The target is a TrmB family transcriptional regulator from an unclassified Halorubrum, possibly just one domain of it; proteins of this family control transcription in archaea. The binder is a nanobody, and residues in both chains are numbered sequentially along the sequences shown.

Target sequence: MHAQNGVSERPPKREAPLTPLPEQLDSHAAKLLYLYLDAVGPATAEELSAALRIRKISLYPLLRHLASRDIVSRDGQTYRV

Starting design: DVQLQESGGGLVQAGGSLRLSCAASGSIAGIDVMGWWRQAPGKEREFVARIFNNGRTDLADSVKGRFTISIDSAENTLALQMNRLKPEDTAVYYCFAFSGGVYWGQGTQVTVSS

Modelled complex:
């Protein structure tokens, strides 16, 4: 439960449904990739490349790295968290 | 930053319809993907639908054939048309957008009575 007191007369802001970032995410690209999959849902490498503005040649090593840490899983042509 | 505000929720009888809207502070044309999640009390959030900037849509299997997601360019809003509503569709519905980051609305309650 969050208690807001003191500094502001505004009602507390309603929090969006956020998932805390895993601690293993050590780059901006990794964080953004996780946020995409968490919020947008399963995605292909093409969808990730387009939305994150990352070329596939840079994206695949990142996906492999995150998969090796069980942060991302692959189901056919799609990736998910 | 993109600010999102949902509207259109309410109480409806089973079999009825509702249309949700999500207003965005910036042009929707510049957003890579938008969509809807929902969360019922005591349950994990559930994907509902998404629409990409090229017009492609995906819907969860549980709502296919009943729900339609669309962009209203004139009103700069994302819409979710919900038909043949069931009690299990009862949830808070959240709009989201991805544009260099993730943005969420505050949610709108949908309650379907049997």
């Amino acid at each position: 439960m969050h208690a807001q007191n003191g500094v502001s007369e505004r009602p507390p802001k309603r929090e969006a449904p956020l998932t805390p970032l895993p601690e293993q995410l050590d780059s901006h690209a990794a964080k953004l990739l996780y946020l995409y999959l968490d919020a947008v849902g399963p995605a292909t490498a093409e969808e990730l490349s387009a939305a994150l503005r990352i070329r596939k040649i840079s994206l695949y090593p990142l996906l492999r790295h995150l998969a090796s840490r069980d942060i991302v899983s692959r189901d056919g042509q799609t990736y998910r968290v | 930053d993109v600010q999102l505000q949902e509207s259109g929720g309410g109480l409806v009888q089973a079999g009825g319809s509702l249309r949700l809207s999500c207003a965005a502070s910036g042009s929707i044309a510049g957003i890579d993907v938008m969509g809807w999640w929902r969360q019922a009390p005591g349950k994990e959030r559930e994907f509902v639908a998404r629409i990409f900037n090229n017009g492609r849509t995906d819907l969860a299997d549980s709502v296919k054939g009943r729900f339609t997601i669309s962009i209203d360019s004139a009103e700069n809003t994302l819409a979710l048309q919900m038909n043949r509503l069931k009690p299990e569709d009862t949830a808070v519905y959240y709009c989201f957008a991805f544009s260099g980051g993730v943005y969420w609305g505050q949610g709108t309650q949908v309650t379907v009575s049997s």

Nobody has measured binding here: every structure, contact and outcome below is computed by a structure prediction model. In the modelled starting complex, the binder's Phe98 sits among the target's Leu32, Tyr36, Val40, Ala51 and Leu52. Its Val33 and Phe96 lie nearby, against target Tyr36, Val40 and Ala39. Charged pairs surround this greasy center: binder Asp32 with target Arg53, Arg56 with Glu47, and Arg45 with Asp38. Each variant below is built on the baseline, the best design so far, and compared with it.

What happens with the substitution arginine 50 to tyrosine? Arg50, in CDR2, hydrogen-bonds through its side chain to the backbone of target Val40 and Pro42.

Result: The variant underperforms in silico by a wide margin, and the baseline stays. The model finds no reliable placement for Tyr50. A likely reason is that tyrosine lacks arginine's positive charge and long, flexible chain.

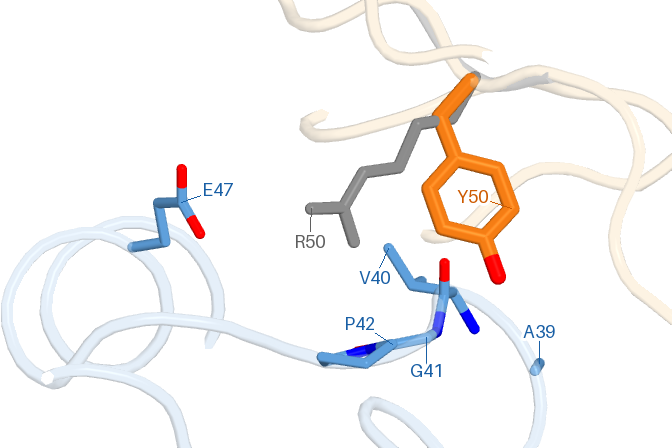
Arginine 50 to tyrosine near target Ala39, Val40, Gly41, Pro42 and Glu47, with the old side chain in gray, the new one in orange and the target in blue. Dashes in these pictures mark polar contacts in a single prediction; the description keeps to bonds found in a majority of the models.

What does phenylalanine 96 to leucine do? Phe96, in CDR3, packs against target Ala39 and Val40.

Result: It underperforms the baseline in silico, which is kept. Leu96 still meets Ala39 but not Val40. The pose shifts, and binder Arg45 loses its link to target Asp38 while Trp104 leaves Pro17. Leucine's smaller side chain may fill this spot less well in this pose.

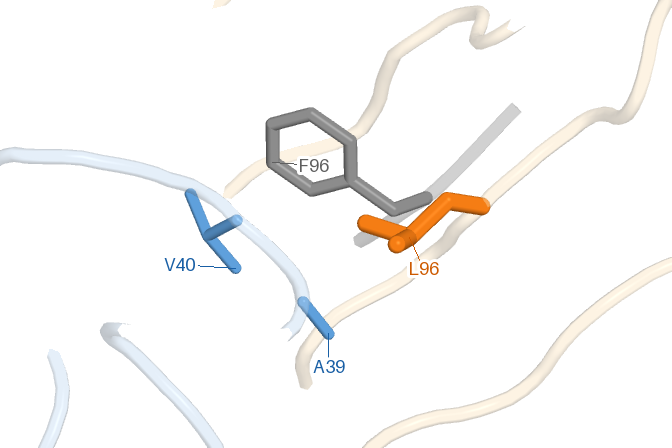
Phenylalanine 96 to leucine beside target Ala39 and Val40.

Now two substitutions together: phenylalanine 52 to aspartate and phenylalanine 98 to lysine. Phe52, in CDR2, only grazes target Tyr36 and Glu47, while Phe98, in CDR3, is buried against Leu32, Tyr36, Val40, Ala51 and Leu52. How does the pair fare?

Result: Far behind the baseline, the pair underperforms in silico and is dropped. Neither new residue has a trustworthy position. Lysine probably suits a largely hydrophobic pocket poorly, though the pair cannot be split into separate effects.

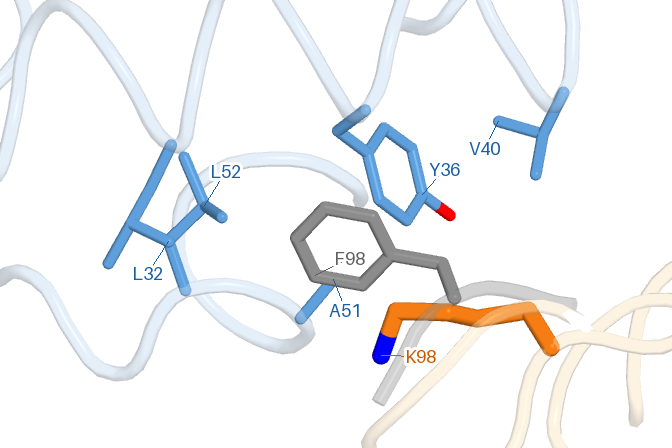
Phenylalanine 98 to lysine among target Leu32, Tyr36, Val40, Ala51 and Leu52.

What if valine 33 becomes leucine, arginine 50 lysine and glycine 101 aspartate? Val33, in CDR1, packs on target Tyr36 and Val40; Arg50 bonds to the backbone of Val40 and Pro42; Gly101, in CDR3, lightly touches Leu32.

Result: The baseline holds, since this variant underperforms in silico by a large margin. No contacts can be read with confidence. One possible cause is the new negative charge at position 101, close to hydrophobic Leu32, but no single substitution can be blamed.

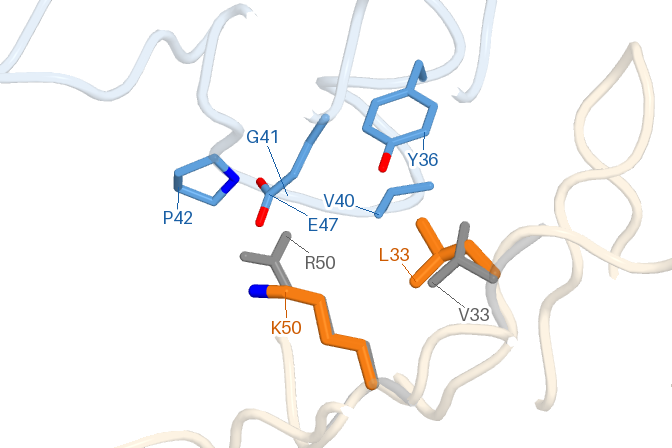
Valine 33 to leucine and arginine 50 to lysine near target Tyr36, Val40, Gly41, Pro42 and Glu47.

How does aspartate 32 to phenylalanine change the design? Asp32, in CDR1, packs on target Ala51 and forms a salt bridge with Arg53.

Result: In silico, the variant roughly matches the baseline, which stays in place. Phe32 gives up the salt bridge and packs on target Tyr36, Ala50 and Ala51. Elsewhere, binder Val33 leaves Tyr36 and Phe98 leaves Val40. New hydrophobic contact plausibly offsets the lost charge pair.

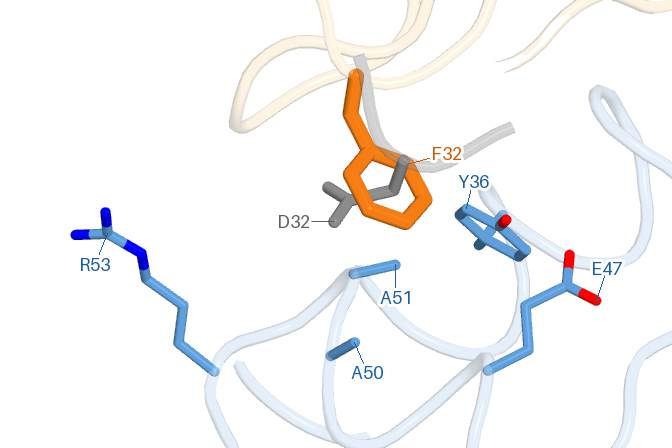
Aspartate 32 to phenylalanine near target Tyr36, Glu47, Ala50, Ala51 and Arg53.

What if aspartate 32 to phenylalanine is joined by phenylalanine 98 to tryptophan and glycine 100 to methionine? Asp32 and Phe98 hold the baseline contacts already described, and Gly100, in CDR3, barely reaches target Leu32.

Result: This variant outperforms in silico and becomes the new baseline. Phe32 packs on target Tyr36, Glu47, Ala50 and Ala51. Trp98 covers Leu32, Leu35, Tyr36, Val40 and Leu52, and its side chain hydrogen-bonds to the backbone of Ala51. Met100 reaches Leu52 and Arg53. Larger side chains probably fill more of the surface; how much each contributes is unresolved.

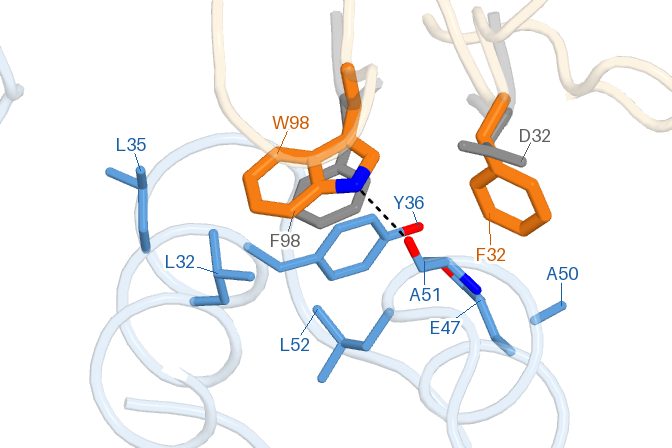
Aspartate 32 to phenylalanine and phenylalanine 98 to tryptophan among target Leu32, Leu35, Tyr36, Glu47, Ala50, Ala51 and Leu52.

On this new baseline, what does phenylalanine 96 to leucine do? Phe96 now packs on target Val40 alone.

Result: It outperforms in silico, and Leu96 is carried forward. Leu96 packs on target Ala39, and in a shifted pose binder Trp37 picks up Val40. The smaller leucine may fit better beside the new neighbors, although the contacts do not fully explain why the same substitution fares differently here.

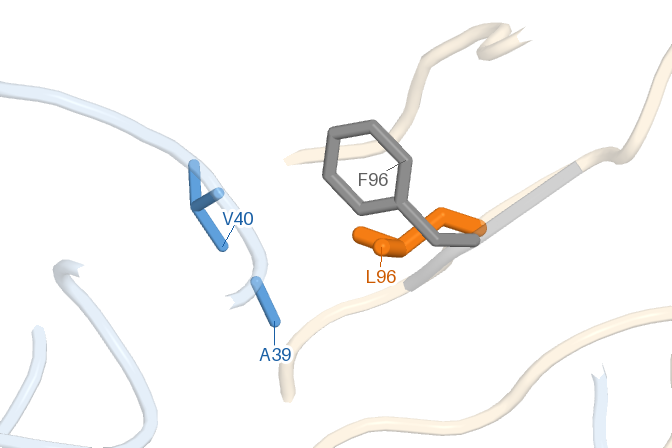
Phenylalanine 96 to leucine beside target Ala39 and Val40 in the updated design.

Three substitutions come next: phenylalanine 32 to leucine, arginine 50 to histidine and phenylalanine 52 to leucine. Phe32 packs on target Tyr36, Glu47, Ala50 and Ala51; Arg50 bonds to the backbone of Val40; Phe52 packs on Glu47. What is the effect?

Result: The trio underperforms in silico, far below the unchanged baseline. The new side chains have no dependable placement. Losing two aromatic rings at once may weaken the packing, but the three effects remain tangled.

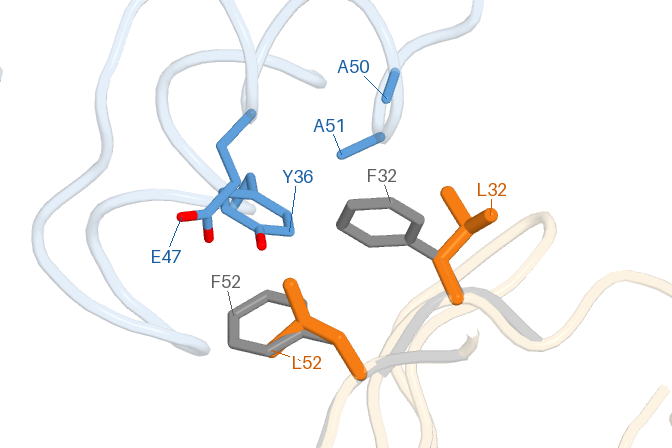
Phenylalanine 32 to leucine and phenylalanine 52 to leucine near target Tyr36, Glu47, Ala50 and Ala51.

How about phenylalanine 32 to glutamine, tryptophan 98 to phenylalanine and valine 102 to leucine? Phe32 and Trp98 keep the wide contacts described above, and Val102, in CDR3, packs on target Leu35 and Ala39.

Result: Again the baseline survives, with the variant underperforming in silico by a large margin. The model commits to no clear contacts. Polar glutamine and the smaller ring at 98 would both be expected to reduce hydrophobic packing, yet the contributions cannot be separated.

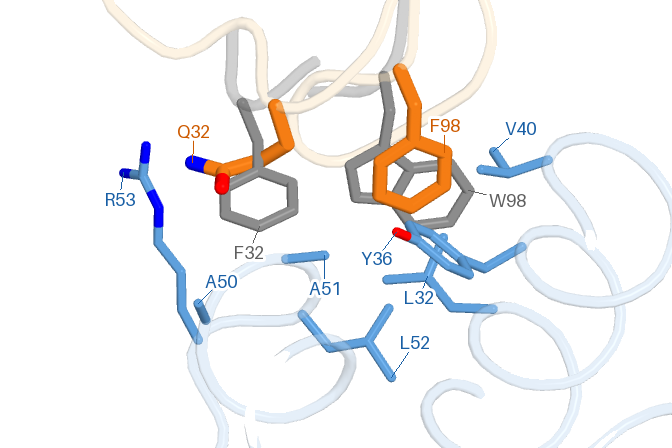
Phenylalanine 32 to glutamine and tryptophan 98 to phenylalanine near target Leu32, Tyr36, Val40, Ala50, Ala51, Leu52 and Arg53.

What does phenylalanine 32 to leucine do alone? The ring of Phe32 lies against target Tyr36, Glu47, Ala50 and Ala51.

Result: Even by itself, the substitution underperforms in silico by a wide margin, so Phe32 stays. Leu32 touches only target Ala50 and Ala51, while binder Trp98 gains Ala51 in a shifted pose. Leucine, smaller and without a ring, probably cannot replace the contacts with Tyr36 and Glu47.

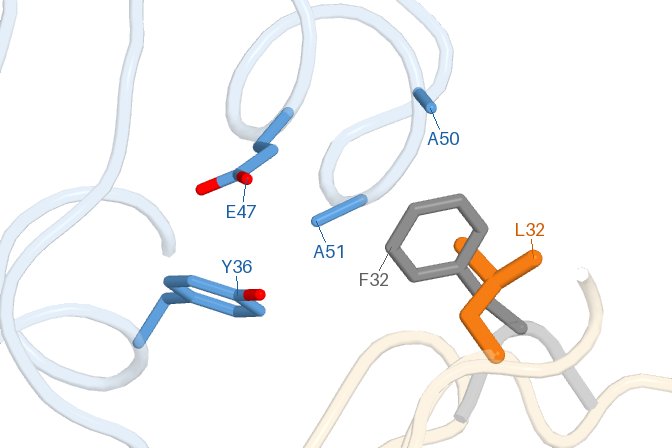
Phenylalanine 32 to leucine near target Tyr36, Glu47, Ala50 and Ala51.

What follows from valine 33 to leucine with leucine 96 to tyrosine? Val33 packs on target Val40, and Leu96 on Ala39.

Result: The pair underperforms in silico, far behind the baseline, which remains. Neither new residue keeps a steady target contact, and the shifted pose loses the hydrogen bond from the backbone of binder Gly30 to target Arg53. Both new side chains are larger and may crowd the interface; which matters more is unknown.

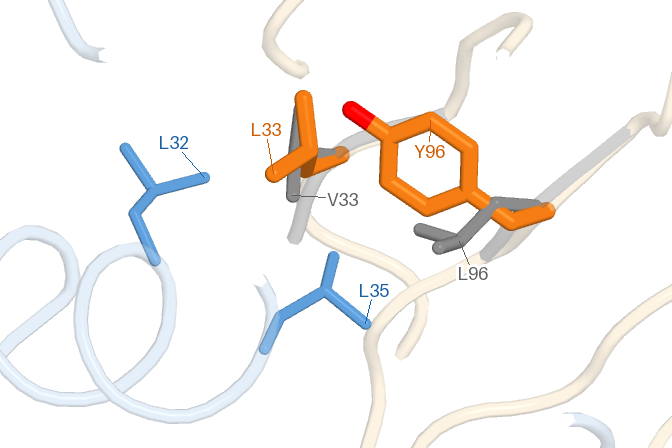
Valine 33 to leucine and leucine 96 to tyrosine, with target Leu32 and Leu35 drawn.

And phenylalanine 32 to glutamine alone? Phe32 still packs on target Tyr36, Glu47, Ala50 and Ala51.

Result: The variant underperforms the baseline in silico, and Phe32 is retained. Gln32 packs on target Ala51 and its side chain hydrogen-bonds to the backbone of Ala50; binder Trp98 also gains Ala51. That polar bond seemingly does not make up for the aromatic packing lost on Tyr36 and Glu47.

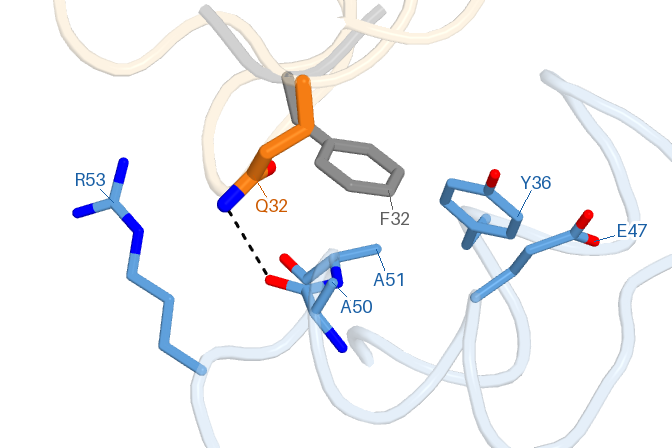
Phenylalanine 32 to glutamine near target Tyr36, Glu47, Ala50, Ala51 and Arg53.

What if phenylalanine 52 becomes methionine, arginine 56 tyrosine and tyrosine 103 tryptophan? Phe52 packs on target Glu47, Arg56 forms a salt bridge with the same residue, and Tyr103, in CDR3, has no steady contact.

Result: With a large deficit, the variant underperforms in silico and the baseline stands. No new contact is predicted confidently. Tyrosine at 56 cannot supply arginine's positive charge opposite Glu47, a plausible but unisolated cause.

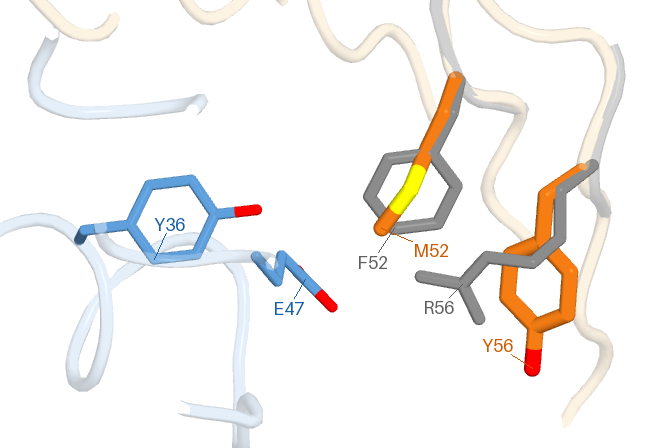
Phenylalanine 52 to methionine and arginine 56 to tyrosine near target Tyr36 and Glu47.

What do arginine 50 to lysine and methionine 100 to leucine do together? Arg50 bonds to the backbone of target Val40, and Met100 packs on Leu52 and Arg53.

Result: The pair outperforms in silico and becomes the baseline. Lys50 and Leu100 keep the same listed contacts in a slightly different pose. Both exchanges preserve character, positive at 50 and hydrophobic at 100, which may explain why they are tolerated; the contacts do not explain the gain.

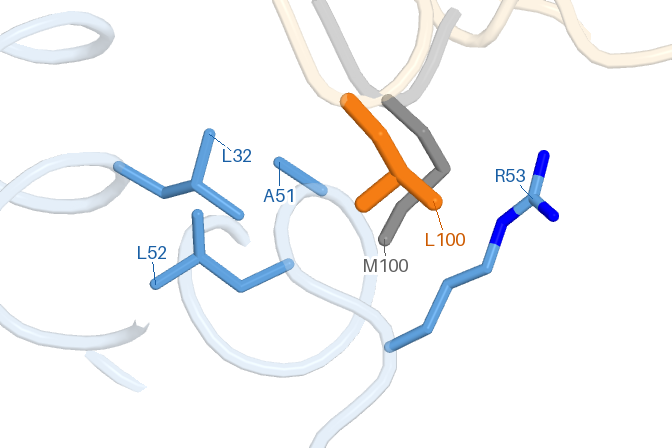
Methionine 100 to leucine near target Leu32, Ala51, Leu52 and Arg53.

How does tryptophan 98 to isoleucine fare? Trp98 packs on target Leu32, Leu35, Tyr36 and Val40, and its side chain bonds to the backbone of Ala51.

Result: It underperforms in silico by a wide margin, leaving the baseline unchanged. Ile98 gets no reliable placement. Isoleucine is smaller, has no ring and cannot form the side-chain hydrogen bond, which probably accounts for the drop.

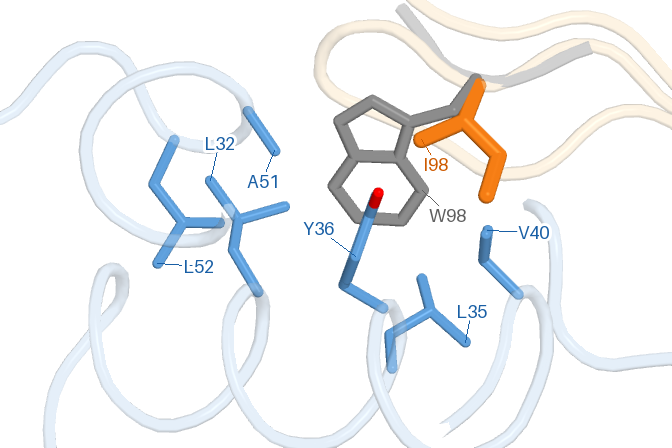
Tryptophan 98 to isoleucine among target Leu32, Leu35, Tyr36, Val40, Ala51 and Leu52.

What about phenylalanine 32 to arginine, phenylalanine 52 to tryptophan and tyrosine 103 to glutamine? Phe32 packs on target Tyr36, Glu47, Ala50 and Ala51, Phe52 on Glu47, and Tyr103 on Val7.

Result: The baseline is kept, as the trio underperforms in silico by a large margin. Its contacts cannot be read reliably. Arginine at 32 may bring positive charge near target Arg53, but the other two changes could matter as well.

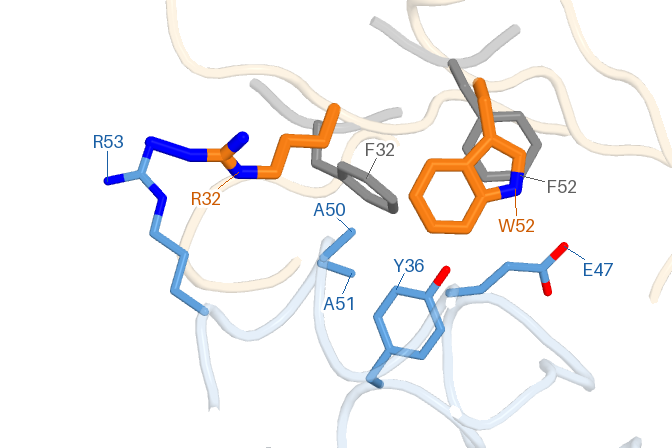
Phenylalanine 32 to arginine and phenylalanine 52 to tryptophan near target Tyr36, Glu47, Ala50, Ala51 and Arg53.

What changes with glycine 30 to arginine? Gly30, in CDR1, makes a hydrogen bond from its backbone to target Arg53.

Result: The variant performs on a par with the baseline in silico and is not carried forward. Arg30 keeps the backbone bond and packs on Arg53, but places like charges close together. Those two effects may roughly cancel.

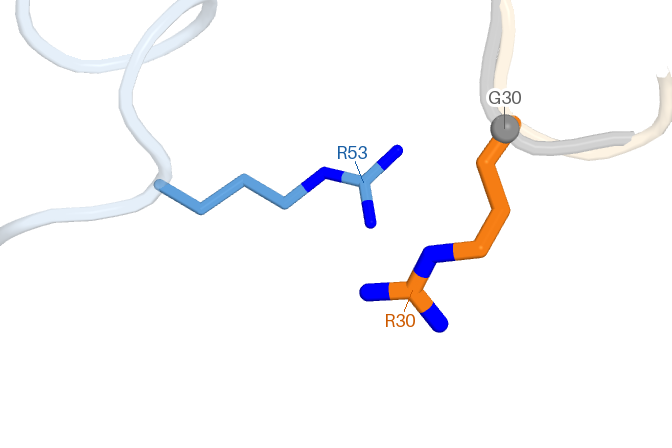
Glycine 30 to arginine beside target Arg53.

The overall best is therefore the design with Lys50 and Leu100, which also carries Phe32, Leu96 and Trp98. It outperforms the starting design in silico by a large margin.

Final design: DVQLQESGGGLVQAGGSLRLSCAASGSIAGIFVMGWWRQAPGKEREFVAKIFNNGRTDLADSVKGRFTISIDSAENTLALQMNRLKPEDTAVYYCLAWSLGVYWGQGTQVTVSS

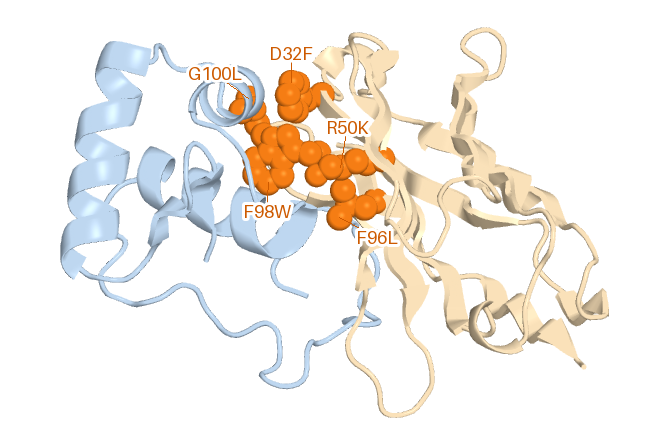
The whole final complex, with the target in pale blue, the binder in pale orange and the side chains that differ from the start as orange spheres.

What does this target want from a binder? The predictions favor a broad hydrophobic surface against target Leu32, Leu35, Tyr36, Ala39, Val40 and Leu52, with charge kept to the edges. Position 98 is central and favors tryptophan; isoleucine alone costs a great deal. Position 32 favors phenylalanine once Trp98 and a hydrophobic residue at 100 are present: leucine and glutamine each lose there alone, whereas in the starting design phenylalanine merely equals aspartate.

Position 50 favors a long, positive side chain. Tyrosine fails alone, and lysine succeeds beside Leu100 but not in an earlier combination. Arg56 opposite target Glu47 is worth keeping, though its loss was tried only in company. Leucine suits position 96 only in the improved setting, and leucine or methionine serves at 100.

Caution fits the rest. Val33 and Phe52 are best left alone, since every variant changing them loses, but always alongside other substitutions. Avoid placing charge in the hydrophobic center, and do not assume that a substitution judged in one design will behave the same in another.